Scientist: How can a helical minibinder grip a site made largely of strands and loops, where greasy side chains lie among charges and polar backbone groups? The target is a KTSC domain-containing protein.

Target sequence: MTTYRIKVGYHNPSALTFMQLDEQLADHAFYSARADADSGGFRYFQEYEYQSDSADYCSVCSMAYHHACKVRKCPLVLVEIKEDHPG

Starting binder, 68 residues: SPELSEYGWKLLRRLVTLGYLAFVTKSPVKKAELRAKFDAVLAELRTMPLPEEVKEVMRATYNRKKAN

Predicted complex (target, then binder):
Amino acid sequence: MTTYRIKVGYHNPSALTFMQLDEQLADHAFYSARADADSGGFRYFQEYEYQSDSADYCSVCSMAYHHACKVRKCPLVLVEIKEDHPG
Amino acid sequence: SPELSEYGWKLLRRLVTLGYLAFVTKSPVKKAELRAKFDAVLAELRTMPLPEEVKEVMRATYNRKKAN
């Protein structure tokens, strides 16, 4: 079981953009990762988690990008493997 | 806190794209070319005042490039 953390961003996003992104990605098992809101700052990215026994890194990147494109063109998608702390 | 300009956004998107392409590209020559372009974009981004959220993305994509 591998857990991936995904950041998705757009140029000049709105609250509606992120609502649509949350819906689109949740339909495909990318679930919003909870993050504290910065009441005084701009947000460029929303964060998600995806868990799979079989999907590899490149597959997760392609899936996230494909689904984010359905919301708005030219998304920025960054995927990381969630790892335990060493030691 | 600084805001990310349209130019800064384009550079950041290019950085992340180059990092991914360098990771998936199998040809050692093409991979090295992509890494050189990545390094140049990263160097330019480092000259800019950037929000912390953007700096986190820069670090993450750099670490992916370095590990592979």
């Amino acid at each position: 079981m591998t857990t991936y953390r995904i950041k998705v961003g757009y140029h000049n996003p709105s609250a509606l953009t992120f609502m649509q992104l949350d819906e689109q990605l949740a339909d495909h098992a990318f679930y919003s990762a909870r993050a504290d809101a910065d009441s005084g700052g701009f947000r460029y990215f929303q964060e998600y988690e995806y868990q799979s026994d079989s999907a590899d890194y490149c597959s997760v990147c392609s899936m996230a990008y494909h689904h984010a494109c359905k919301v708005r063109k030219c998304p920025l998608v960054l995927v990381e493997i969630k790892e335990d702390h060493p030691g | 806190s600084p805001e990310l300009s349209e130019y800064g956004w384009k550079l950041l998107r290019r950085l992340v794209t180059l990092g991914y392409l360098a990771f998936v590209t199998k040809s050692p020559v093409k991979k090295a070319e992509l890494r050189a372009k990545f390094d140049a974009v990263l160097a330019e981004l480092r000259t800019m005042p950037l929000p912390e959220e953007v700096k986190e993305v820069m670090r993450a994509t750099y670490n992916r490039k370095k590990a592979n």

Colleague: It has to cover nonpolar surface without stranding polar groups away from water. All structures and outcomes here are computed rather than measured, so real binding may differ.

Scientist: Is T61A likely to make the binder stickier?

Colleague: Yes, it is predicted to be stickier, and becomes the reference that we build on and compare against. In helix 3, threonine and alanine both just graze target L78, but binder V16 now reaches that leucine. A smaller residue may let the helices settle closer.

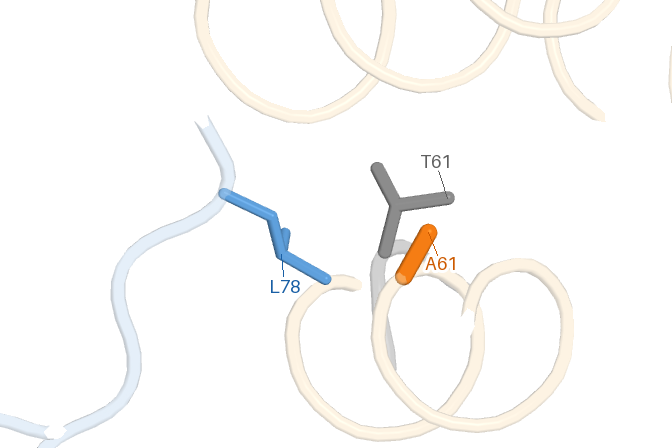
T61A beside target L78, with the old side chain gray, the new one orange and target residues blue. The close-ups each come from a single predicted structure, whose polar contacts are dashed; the text counts only contacts that most of the models share.

Scientist: Does binding get worse or better with F23V?

Colleague: Most likely neither, so the reference stays. Valine in helix 1 rests against target Y57 as phenylalanine does, suggesting that this contact needs no ring.

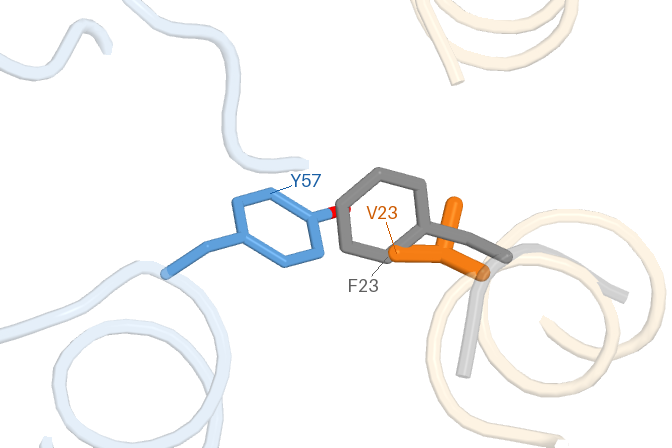
F23V beside target Y57.

Scientist: Does binding survive S5Y intact?

Colleague: No, it is predicted to weaken greatly. The loop serine only brushes target H11, whereas tyrosine lies against target H11 and Y44 and hydrogen-bonds to the N12 backbone. But binder L4 loses its packing and backbone hydrogen bond with Y44, and binder R13 leaves target L76. The ring seems to displace more useful contacts than it adds.

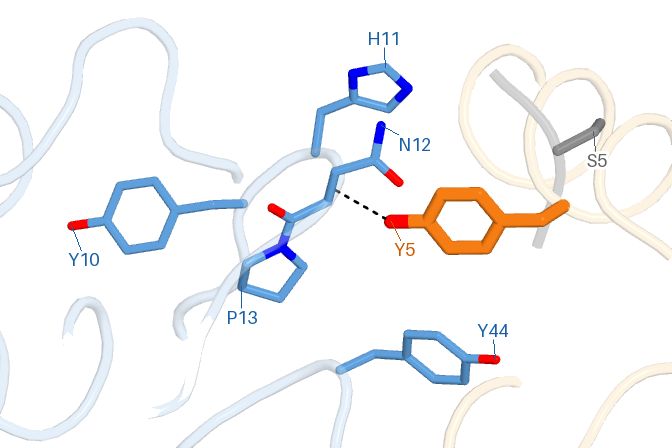
S5Y with target H11, N12 and Y44.

Scientist: Is binding impaired by W9F?

Colleague: No, it is expected to be preserved, and the reference keeps tryptophan. The smaller ring in helix 1 loses target F45 but still covers G9, Y10, H11 and L76, which apparently suffices.

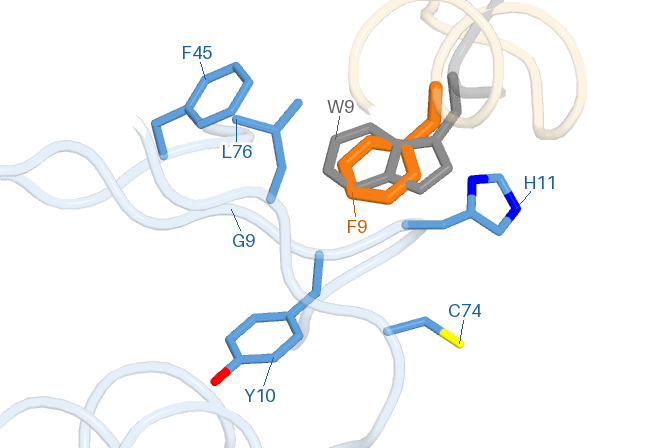
W9F among target G9, Y10, H11, F45 and L76.

Scientist: How does E53M affect affinity?

Colleague: Predicted affinity decreases. Methionine in helix 3 keeps glutamate's packing against target R43, Y44 and F45, but loses its hydrogen bonds to the Y44 and F45 backbone. Those backbone groups probably favor a strong acceptor such as carboxylate.

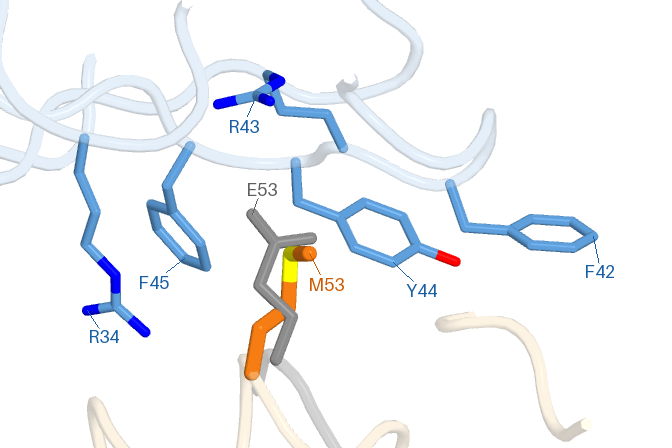
E53M with target R43, Y44 and F45.

Scientist: Is Y20A likely to make the binder stickier?

Colleague: Yes, likely stickier, and this mutant becomes the reference. Tyrosine in helix 1 touches target Y57, C58 and C61, while alanine reaches only Y57. Elsewhere, binder L4 gains a backbone hydrogen bond to target H11, and binder W9 and F23 reach target Y44 and I81 respectively, although binder R64 loses its hydrogen bond to Y57. Removing bulk may improve the overall seating.

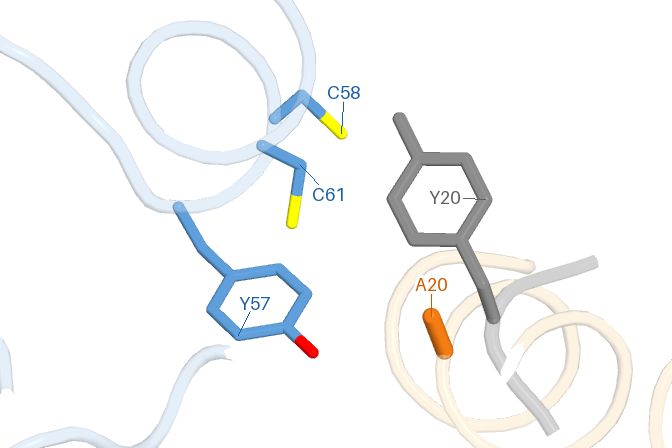
Y20A facing target Y57, C58 and C61.

Scientist: Is binding worse or better with L4N?

Colleague: Far worse, the prediction says. Asparagine touches target Y44, but this loop position loses its backbone hydrogen bonds to target H11 and Y44, and binder W9 also parts from Y44. Leucine may hold the backbone where those bonds can form.

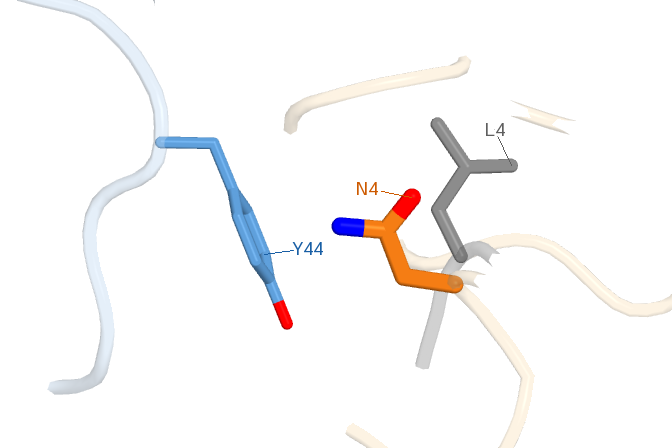
L4N beside target Y44.

Scientist: Does binding survive R64N intact?

Colleague: Yes, and it is predicted to improve, so the replacement joins the reference. Arginine in helix 3 simply leans on target Y57. Asparagine hydrogen-bonds to Y57 and to the backbone of target V79, so its short amide seems well matched to this strand.

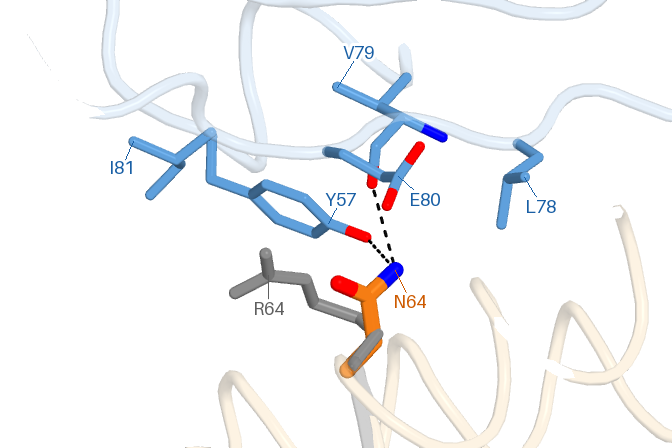
R64N with target Y57 and the strand from L78 to I81.

Scientist: Is binding impaired by A61M?

Colleague: Yes, severely, as modelled. Methionine packs against target L78, which alanine hardly reaches, but binder A60 loses target L78 and E80, and binder N64 loses its hydrogen bond to target Y57. The longer chain probably props helix 3 away.

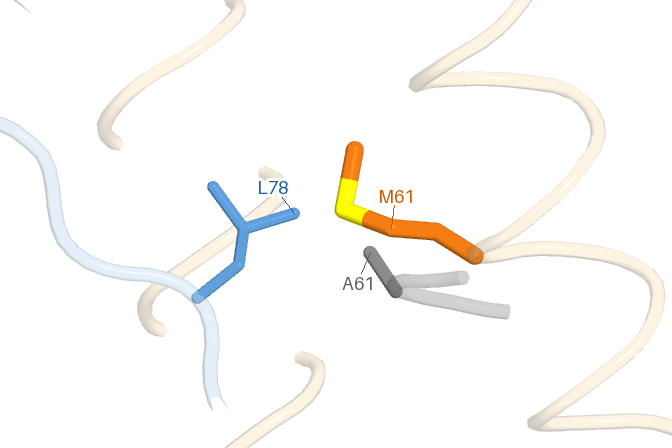
A61M beside target L78.

Scientist: What does F23Y do to affinity?

Colleague: Nothing discernible is predicted, and the reference stands. Either ring contacts target Y57 and I81, and the added hydroxyl finds no evident partner.

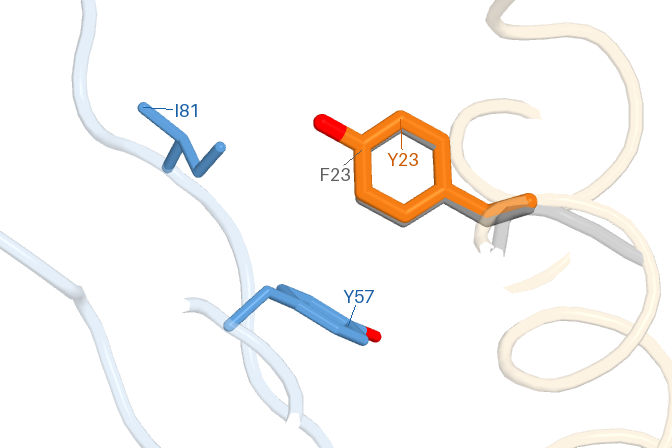
F23Y with target Y57 and I81.

Scientist: Is V24L likely to make the binder stickier?

Colleague: No, binding is likely unchanged, so valine stays. Both side chains reach from helix 1 to target Y57 and C58. Binder R13 adds packing against target C74, without apparent benefit.

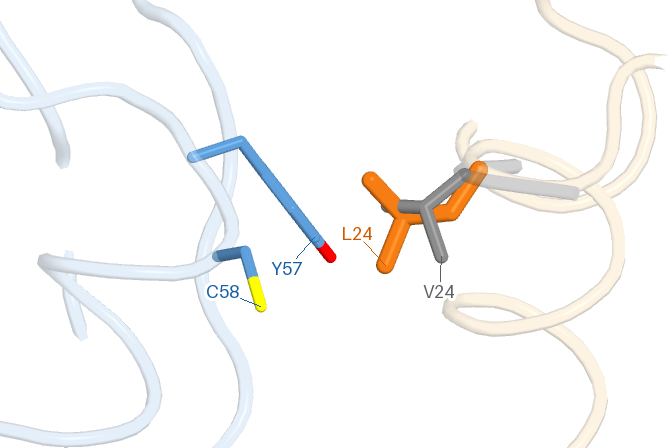
V24L facing target Y57 and C58.

Scientist: Does A60K make binding worse or better?

Colleague: Most likely neither, and alanine remains. Lysine in helix 3 keeps the contacts with target L78 and E80, touches target K7 and forms a salt bridge with E80. The cost of desolvating the charges and restraining a flexible chain may cancel the gain.

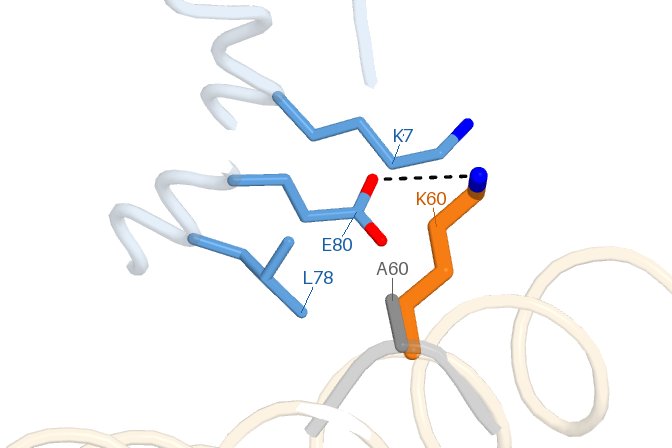
A60K among target K7, L78 and E80.

Scientist: On the present reference, does binding survive W9F intact?

Colleague: Yes, it is predicted to hold level, and tryptophan again stays. Phenylalanine keeps target G9, Y10, H11 and L76 but gives up Y44 and F45, while binder L4 loses its backbone hydrogen bond to H11. The contacts don't explain why these losses are tolerated.

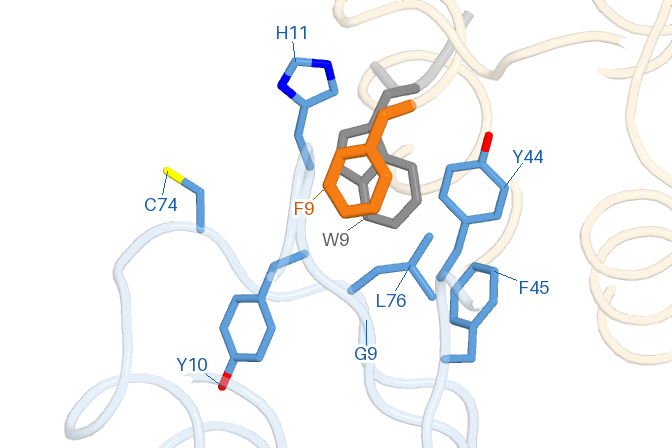
W9F with target G9, Y10, H11, Y44, F45 and L76.

Scientist: Is binding impaired by F23L?

Colleague: No, computed binding is preserved, and the reference is unchanged. Leucine retains target Y57 and lets go of I81, suggesting that the latter contact is dispensable.

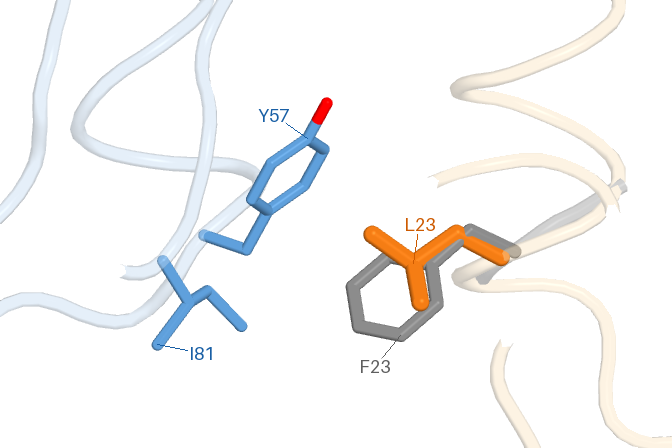
F23L with target Y57 and I81.

Scientist: Evaluate the effect of E53F on affinity.

Colleague: Affinity is expected to decrease. The ring touches target Y44 and F45 but loses R43 and cannot replace glutamate's hydrogen bonds to the backbone. Binder L4 also loses its bond to Y44. As with methionine, nonpolar contact seems a poor substitute.

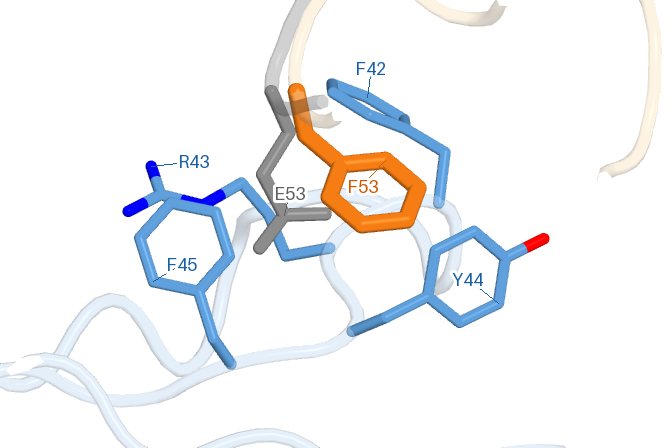
E53F with target R43, Y44 and F45.

Scientist: Is P51Y likely to make the binder stickier?

Colleague: No, it is predicted to be far less sticky. The loop proline skims target Y44, while tyrosine finds no lasting contact. The binder shifts on the target, and its E53 loses target R43. Proline's rigidity or compactness may help position helix 3.

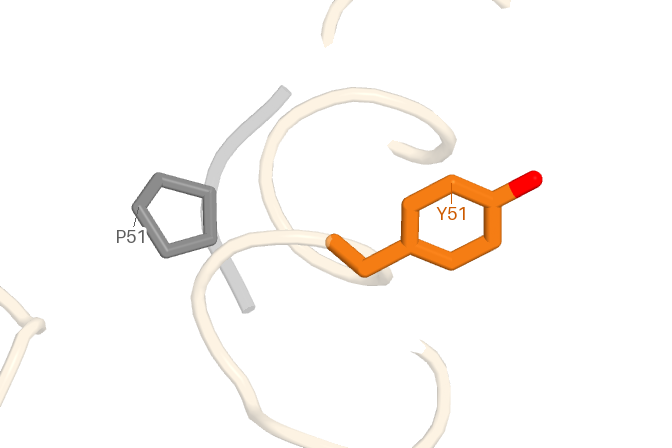
P51Y, with the old binder overlaid on the new pose and no target residue near enough to draw.

Scientist: Does binding get worse or better with R13I?

Colleague: Neither, by the prediction, so arginine stays. Isoleucine in helix 1 still lies against target L76 but drops the hydrogen bond to the backbone of target C74, which may contribute little.

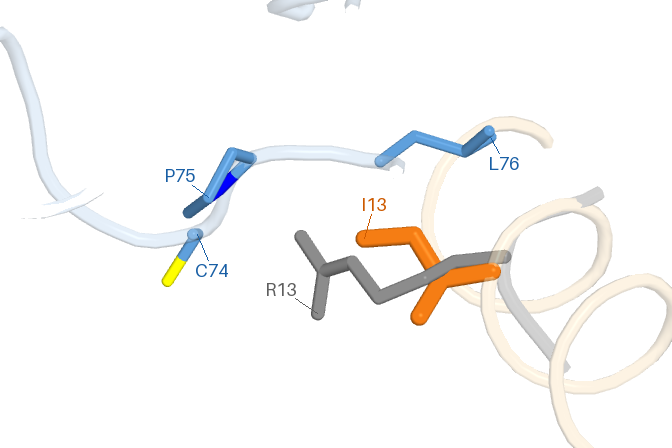
R13I beside target C74, P75 and L76.

Scientist: Which design comes out best overall?

Colleague: T61A+Y20A+R64N, which is predicted to bind far better than the start, with a confidently modelled interface.

Final sequence: SPELSEYGWKLLRRLVTLGALAFVTKSPVKKAELRAKFDAVLAELRTMPLPEEVKEVMRAAYNNKKAN

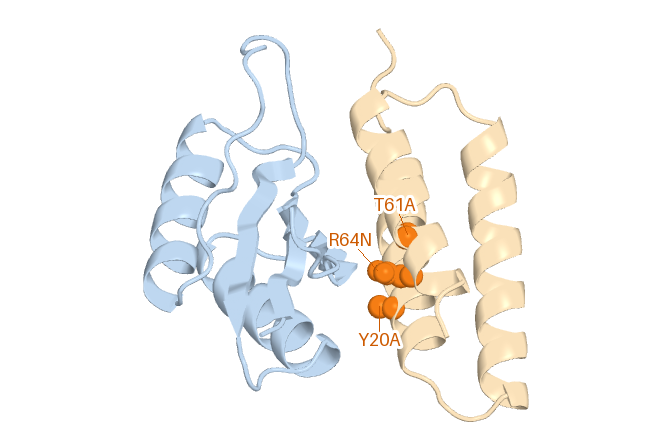
The final complex, with the target pale blue, the binder pale orange and the side chains of T61A+Y20A+R64N as orange spheres.

Scientist: What does this target want from a binder?

Colleague: The predictions favor well-placed hydrogen bonds around a nonpolar patch. On the binder, that means glutamate at 53 for the backbone of target Y44 and F45, asparagine at 64 for target Y57 and V79, and leucine at 4, whose backbone bonds to target H11 and Y44. An aromatic residue at binder 9, tryptophan or phenylalanine, covers target G9 through H11 and joins binder L12 and V16 around target L76.

They also favor alanine at binder 20 and 61, and keeping serine at 5 and proline at 51. Binder 23 and 24 accept the hydrophobic alternatives tried, while 13 tolerates isoleucine and 60 lysine. They argue against bulky side chains at binder 5, 20, 51 and 61, asparagine at 4, and nonpolar residues at 53. An added contact is a poor bargain when it unseats the rest of the interface.